Client: The site on this type II toxin-antitoxin system HicA family toxin, from Proteus, mixes greasy side chains with lysines and arginines, many of them on loops. How does a binder bury the greasy groups while accommodating all that positive charge?

The target sequence is: MFFKKLSPLTHKELIYGLKSLGFSLNRTKGSHEQWVKVSGGGKWVVTVDGHHSPFSRDLIKSMAKQAGVKAKNFHALCKGVVRASEILTEELGK

The starting design, a 94-residue minibinder, is: QSPRFVTIYDENTGDYYVFLFPKSKRKLVKEYIQELLRKNPDLDDLDEGEAIRFFRKNPELRKAQREFVKEQEKHPDDFGEEGQEYLKEIRRIL

Modelled complex:
């Protein structure tokens, strides 16, 4: 396929994206995970509920907002089709 | 630095797609994608022959895209499994 479709994310794909952005797992309670990044004088917190995997567009949009990244860029990163450095450059230092 | 990909919304299906491209050809690629979406309402059904004909009419872009894909393939660890498969598919069309 000439273009790559952005399908729903597995939990593994989501975690790959979060780690690529510098997030680390801070807390887990059951299926609920809290991923945290401290950068640029700020703190970012993404909440992940593994029971909702594979994650659809609405949940991806919510988690991307928590991560401080545009939803489409976050989705592409989690799918492994783009590099985190290209996204952070686009976001101008996020 | 500008990202080396564009995220494309297909308003006819509601799906998002990713296309990797050389940064120097960003405007030409965006114009091509817009024309392509107007002609083909579903990118999953894109006529591969039309893509091949486009690159033949645009040898500067074809050469730049081929060189770009070759460079990306040198760093497979920067991409997930879908990203690596995607690069192979683009290379086949060029």
């Amino acid at each position: 396929m000439f273009f790559k479709k952005l399908s729903p994310l597995t939990h593994k794909e989501l975690i790959y994206g979060l780690k690529s952005l510098g997030f680390s797992l801070n807390r887990t309670k059951g299926s609920h995970e809290q991923w945290v990044k401290v950068s640029g004088g700020g703190k970012w917190v993404v909440t992940v509920d593994g029971h909702h995997s594979p994650f659809s567009r609405d949940l991806i949009k919510s988690m991307a907002k928590q991560a401080g990244v545009k939803a489409k860029n976050f989705h592409a990163l989690c799918k492994g089709v783009v590099r985190a450095s290209e996204i952070l450059t686009e976001e101008l230092g996020k | 630095q500008s990202p080396r990909f564009v995220t494309i919304y297909d308003e006819n299906t509601g799906d998002y797609y990713v296309f990797l491209f050389p940064k120097s050809k960003r405007k030409l690629v965006k114009e091509y994608i817009q024309e392509l979406l107007r002609k083909n309402p579903d990118l999953d059904d894109l006529d591969e022959g039309e893509a091949i004909r486009f690159f033949r009419k645009n040898p500067e872009l074809r050469k730049a895209q081929r060189e770009f894909v070759k460079e990306q393939e040198k760093h497979p660890d920067d991409f997930g499994e879908e990203g690596q498969e995607y690069l192979k598919e683009i290379r086949r069309i060029l």

Consultant: Its second strand pairs with the backbone of target Lys4 and Leu6, nonpolar side chains gather around target Phe2 and Phe3, and acidic ones meet the surrounding charges. All structures and outcomes here are computed predictions, plausible but unconfirmed by measurement.

Client: Each step alters the current lead, initially that design. In the binder's fourth helix, Glu89 touches target Met1 and hydrogen-bonds to its backbone. Would lysine in place of Glu89 be preferred?

Consultant: No, the current lead is predicted to bind far better. The variant cannot be placed reliably. Lysine cannot accept a hydrogen bond as glutamate does, and its charge probably suits this basic region poorly.

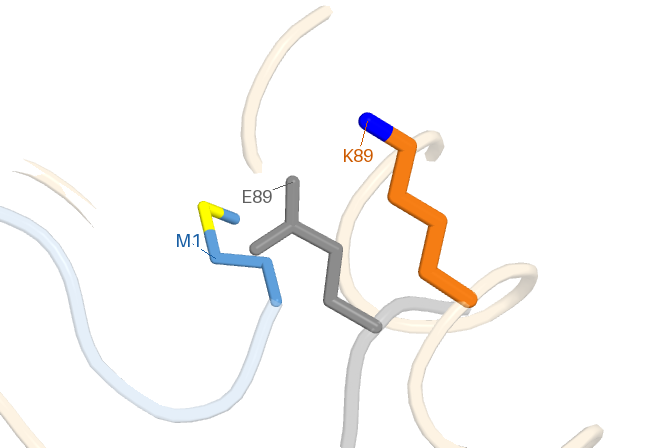
Lysine in place of Glu89 near target Met1, with the old side chain gray, the new one orange and target residues blue. These views use one predicted model apiece and draw its polar contacts as dashes; a bond that most other predictions lack is treated as absent in the text.

Client: Binder Asp78, in a loop, forms a salt bridge with target Arg83. What happens with serine in place of Asp78?

Consultant: Predicted binding decreases. Serine still touches Arg83, and binder Tyr16 gains contact with target His75, but the salt bridge is gone, which likely explains the loss.

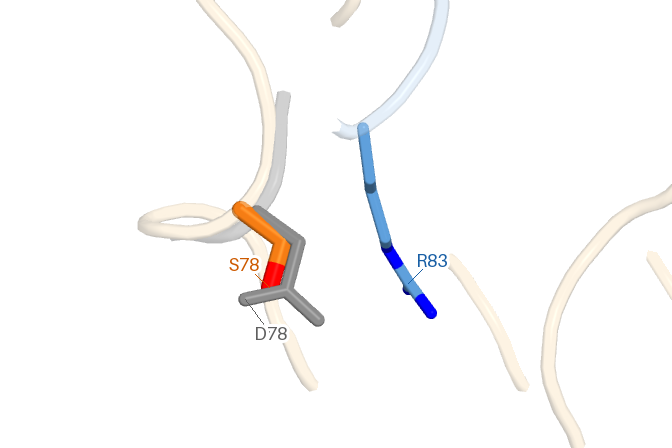
Serine in place of Asp78, beside target Arg83.

Client: On the second strand, binder Leu20 only grazes target Val81 and Val82. Is binding better with tryptophan in place of Leu20?

Consultant: No, it is predicted to be worse, with no dependable arrangement of the complex. The gap may be too small for an indole ring.

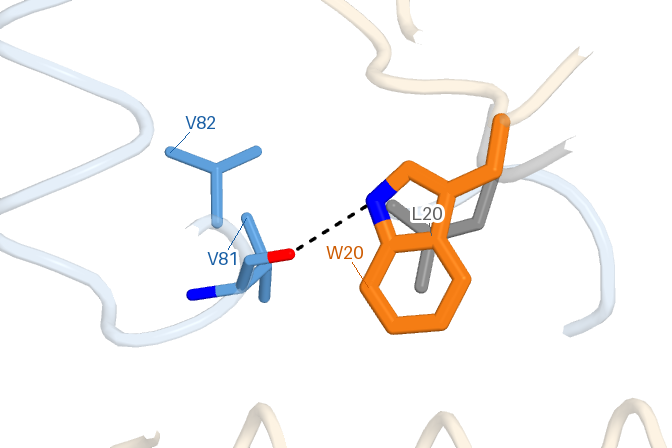
Tryptophan in place of Leu20, near target Val81 and Val82.

Client: On the same strand, Tyr17 lies against target Phe3, Lys4 and Lys5. Can tryptophan in place of Tyr17 be regarded as beneficial?

Consultant: No, it is predicted to be highly detrimental. The binder's position becomes uncertain, perhaps because the wider ring crowds the segment that the strand pairs with.

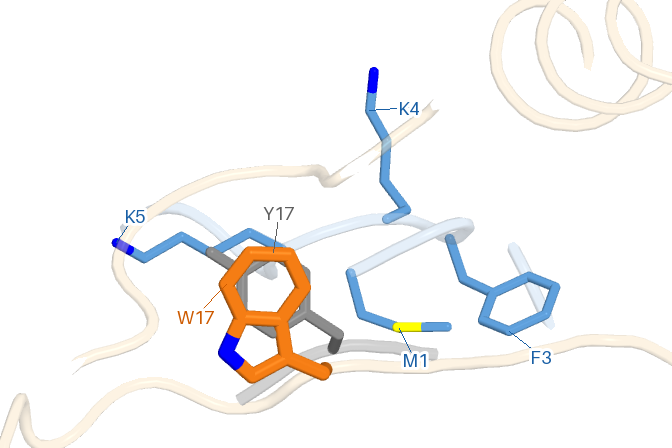
Tryptophan in place of Tyr17, with target Met1, Phe3, Lys4 and Lys5.

Client: Tyr32, in the binder's first helix, rests on target Phe2. Would leucine in place of Tyr32 be preferred?

Consultant: No, neither is predicted to bind better, so the current lead stays. Leucine makes no lasting target contact, but binder Tyr17 picks up target Met1 and binder Tyr86 picks up Phe2, which may compensate.

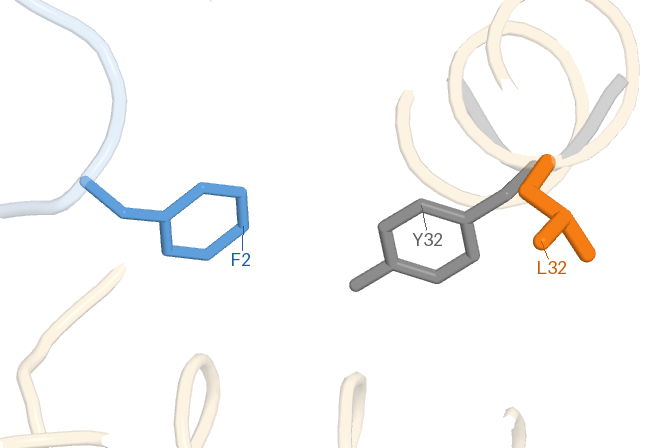
Leucine in place of Tyr32, near target Phe2.

Client: Binder Tyr86, in the fourth helix, hydrogen-bonds to the backbone of target Phe2 and leans on Lys4. What does glycine in place of Tyr86 do?

Consultant: Predicted binding drops sharply, and no trustworthy pose emerges. Glycine removes both the ring and the hydroxyl, and may also loosen the helix.

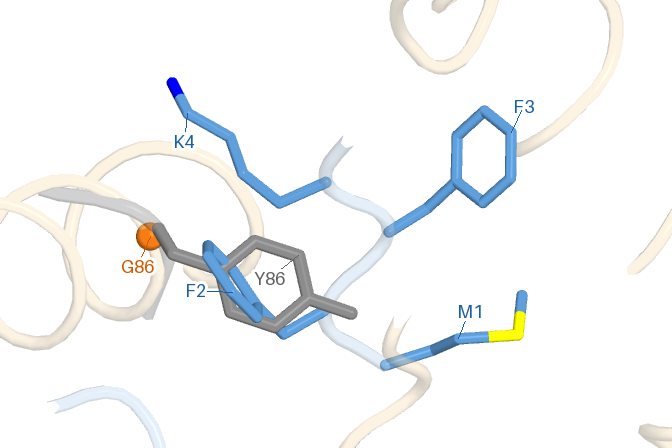
Glycine in place of Tyr86, with target Met1, Phe2, Phe3 and Lys4.

Client: Gly14, on the binder's second strand, makes a backbone hydrogen bond to target Arg57. Does alanine in place of Gly14 bind better?

Consultant: No, worse in the model, which cannot settle on a placement. The backbone here may need a conformation that glycine adopts most easily.

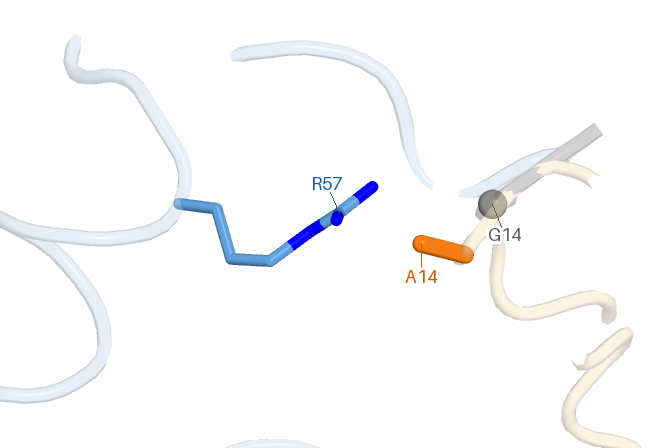
Alanine in place of Gly14, near target Arg57.

Client: Back to the tyrosine that meets target Phe2 and Lys4: is aspartate in place of Tyr86 beneficial?

Consultant: No, it is predicted to be very damaging, again without a reliable pose. A negative charge near Lys4 seems no replacement. Together with glycine, this suggests the position needs tyrosine's reach and packing surface.

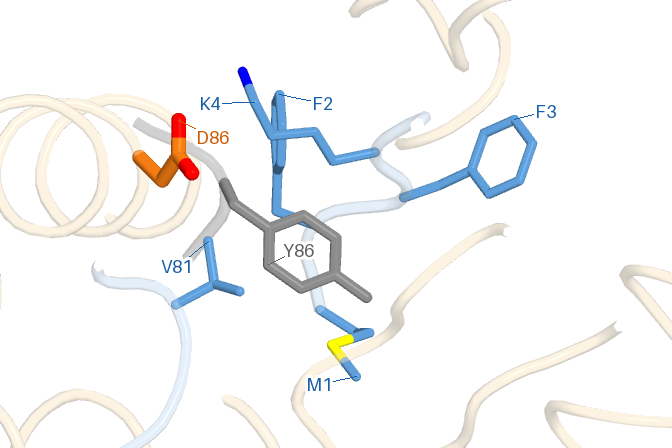
Aspartate in place of Tyr86, with target Phe2, Lys4 and Val81.

Client: On the first strand, binder Phe5 sits against target Val82 and Ile87. Would leucine in place of Phe5 be preferred?

Consultant: No, the current lead is expected to bind better. The variant's docking is uncertain. Leucine is hydrophobic too, but may cover this patch less fully than a flat ring.

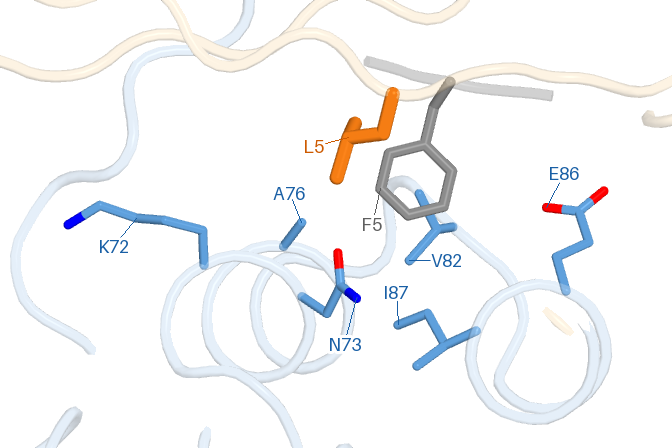
Leucine in place of Phe5, with target Asn73, Val82, Glu86 and Ile87.

Client: Binder Leu43, in a loop, just brushes target Met1 and Phe3. What happens with tryptophan in place of Leu43?

Consultant: Predicted binding falls steeply, leaving no convincing pose. The bulky ring may intrude on space that the target's N-terminus needs.

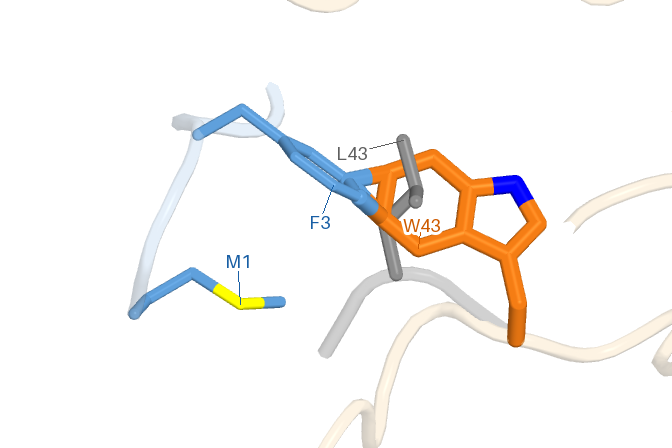
Tryptophan in place of Leu43, near target Met1 and Phe3.

Client: Returning to the ring on target Val82 and Ile87, is binding better with isoleucine in place of Phe5?

Consultant: No, it is predicted to be much worse, and the binder again lacks a clear placement. Both aliphatic replacements fall short, so aromatic size and shape probably matter here.

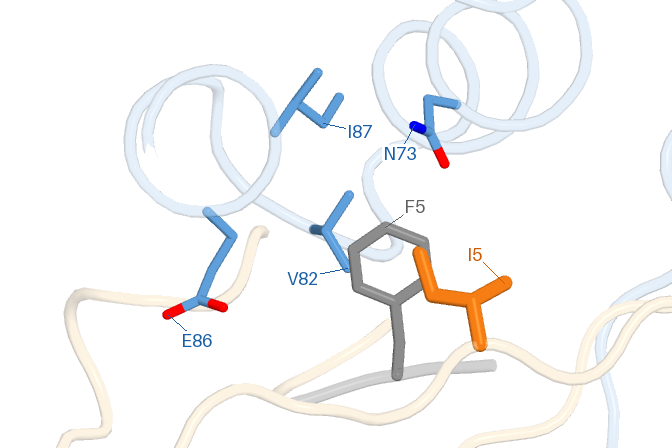
Isoleucine in place of Phe5, with target Asn73, Val82, Glu86 and Ile87.

Client: Tyr9, on the binder's first strand, has no persistent contact with the target. Is glutamate in place of Tyr9 beneficial?

Consultant: Yes, it is predicted to help, and this becomes the current lead. Glutamate only skims target Lys61 and Lys72, so general charge attraction is a likelier reason than a direct bridge. Binder Thr7 gains hydrogen bonds to target Lys72 and Asn73, although some contacts go, including binder Glu89's hydrogen bond to Met1.

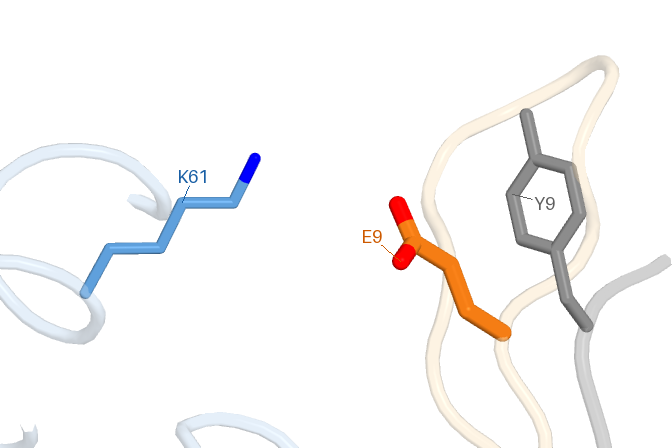
Glutamate in place of Tyr9, near target Lys61.

Client: Binder Phe19, on the second strand, presses against target Phe2 and Phe3. Would leucine in place of Phe19 be preferred?

Consultant: Yes, it is predicted to bind better, and is carried forward with Glu9. Leucine keeps both phenylalanine contacts and adds target Met1. A smaller hydrophobic group may let the target's N-terminus nestle closer.

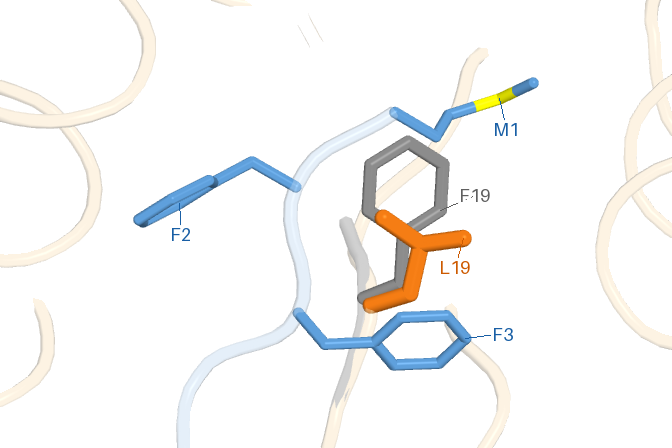
Leucine in place of Phe19, with target Met1, Phe2 and Phe3.

Client: In the binder's second helix, Phe55 now touches target Met1. What does tyrosine in place of Phe55 do?

Consultant: Predicted binding increases, so Tyr55 joins the current lead. The ring stays on Met1 and binder Tyr32 gains target Phe3, while binder Glu82 and Tyr86 lose some packing. The hydroxyl shows no hydrogen bond to the target, so the contacts leave the gain largely unexplained.

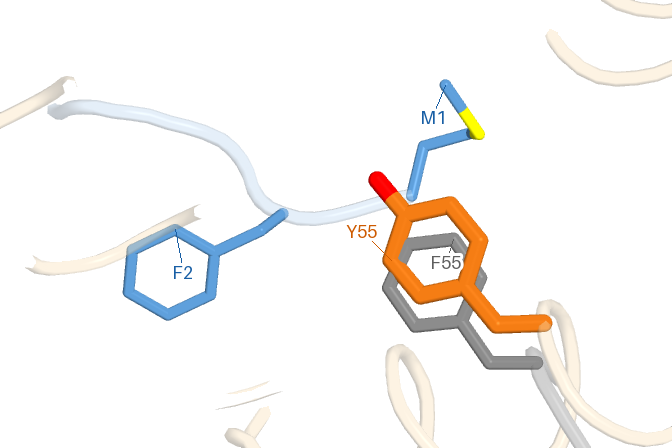
Tyrosine in place of Phe55, with target Met1 and Phe2.

Client: Binder Tyr16, on the second strand, pairs backbones with target Leu6 and touches Leu6, Lys72 and His75. Is binding better with leucine in place of Tyr16?

Consultant: No, far worse by prediction. Leucine keeps those contacts, and binder Glu9 even gains a salt bridge to target Arg57. However, binder Thr7 loses its hydrogen bonds to Lys72 and Asn73, and binder Leu19 loses target Met1. The ring may hold the neighbouring strand in position.

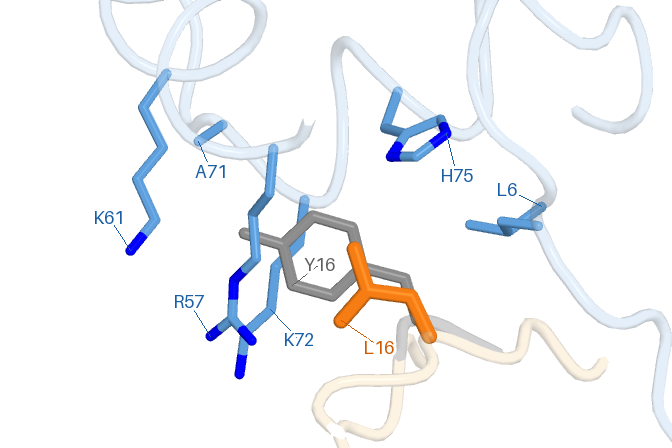
Leucine in place of Tyr16, with target Leu6, Arg57, Lys72 and His75.

Client: On the first strand, binder Ile8 contacts target Phe3. Is valine in place of Ile8 beneficial?

Consultant: No, it is predicted to be strongly detrimental. Valine scarcely reaches target Phe3 or Lys72, and binder Tyr32 loses both Phe3 and its hydrogen bond to the Met1 backbone. One missing carbon apparently loosens the pocket around Phe3.

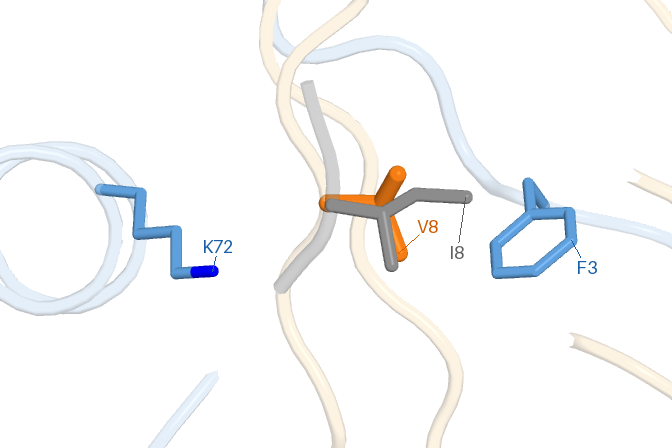
Valine in place of Ile8, with target Phe3 and Lys72.

Client: Glu71, in the binder's third helix, makes glancing contact with target Arg83. Would aspartate in place of Glu71 be preferred?

Consultant: No, the current lead is predicted to bind far better. Aspartate has no stable target contact, and binder Val18 loses its packing on target Lys4. Shorter reach and weaker helix preference may contribute, but the contacts hardly explain so large a drop.

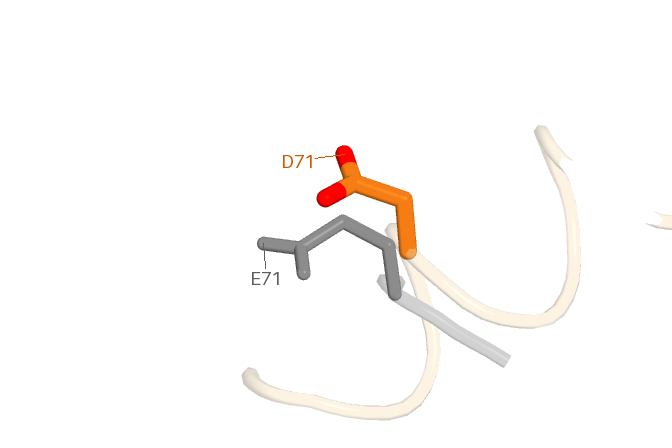
Aspartate in place of Glu71, with no target residue close enough to draw.

Client: At the binder's N-terminus, Gln1 lightly touches target Leu88. What happens with methionine in place of Gln1?

Consultant: Predicted binding decreases greatly. Methionine merely grazes target Thr89 and Glu90. Farther off, contacts rearrange, with binder Ile8, Val18 and Leu19 losing their packing on target Phe3, Lys4 and Met1 respectively. Why a terminal substitution does this is unclear.

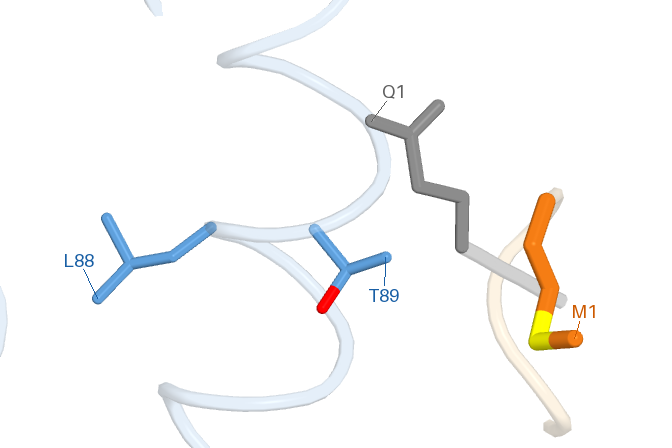
Methionine in place of Gln1, near target Leu88 and Thr89.

Client: Binder Gly83, in the fourth helix, sits just within reach of target Lys79, Gly80 and Val81. Is binding better with tryptophan in place of Gly83?

Consultant: No, it is predicted to be much worse. Tryptophan does settle against Val81, but hydrogen bonds from binder Arg4 to target Glu86 and binder Tyr32 to target Met1 disappear. Its bulk probably shifts the binder.

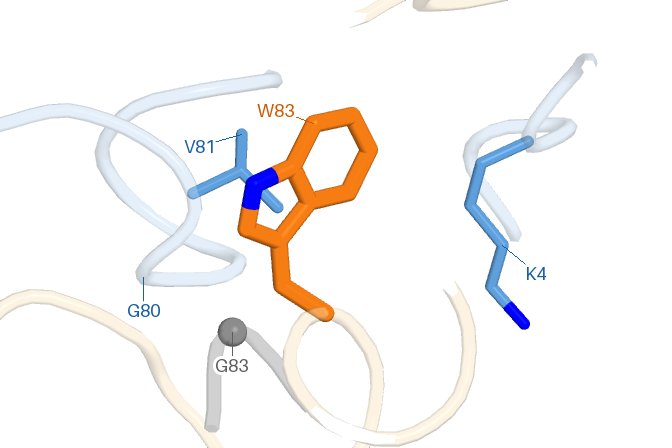
Tryptophan in place of Gly83, with target Lys4, Gly80 and Val81.

Client: Which design comes out best overall?

Consultant: The one with glutamate in place of Tyr9, leucine in place of Phe19 and tyrosine in place of Phe55. It is predicted to bind far better than the starting design, with a confidently modelled interface.

Its sequence is: QSPRFVTIEDENTGDYYVLLFPKSKRKLVKEYIQELLRKNPDLDDLDEGEAIRFYRKNPELRKAQREFVKEQEKHPDDFGEEGQEYLKEIRRIL

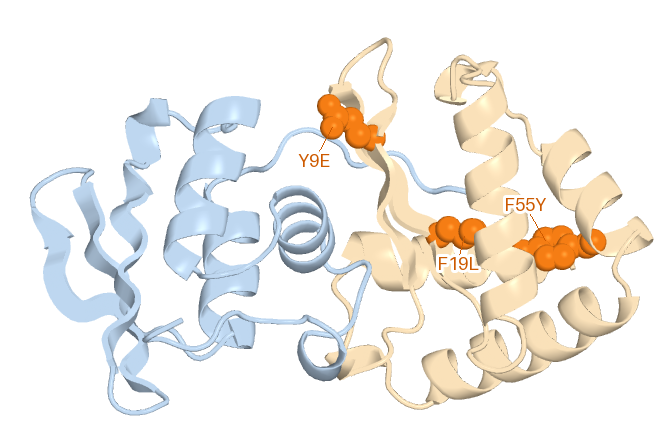
The whole final complex, with the target pale blue, the binder pale orange and side chains that differ from the start as orange spheres.

Client: So what does this target want from a binder?

Consultant: The predictions favor a strand paired with target Lys4 and Leu6, beside a closely fitted hydrophobic pocket for target Met1, Phe2 and Phe3. On the binder, that means isoleucine at 8, leucine at 19 and tyrosine at 17, 55 and 86, while position 32 tolerates leucine in the starting design. They also favor the rings of binder Phe5, on target Val82 and Ile87, and binder Tyr16, on target Leu6, Lys72 and His75.

Around that core, they favor acidic binder residues: Glu9 near the target's lysines, Glu71 and Asp78 toward target Arg83, and Glu89 by its N-terminus. Glycine is preferred at binder positions 14 and 83, and glutamine at 1. The substitutions to avoid are those that remove or shorten these acids, shrink Phe5, Ile8, Tyr16 or Tyr86, or put tryptophan at binder positions 17, 20, 43 or 83.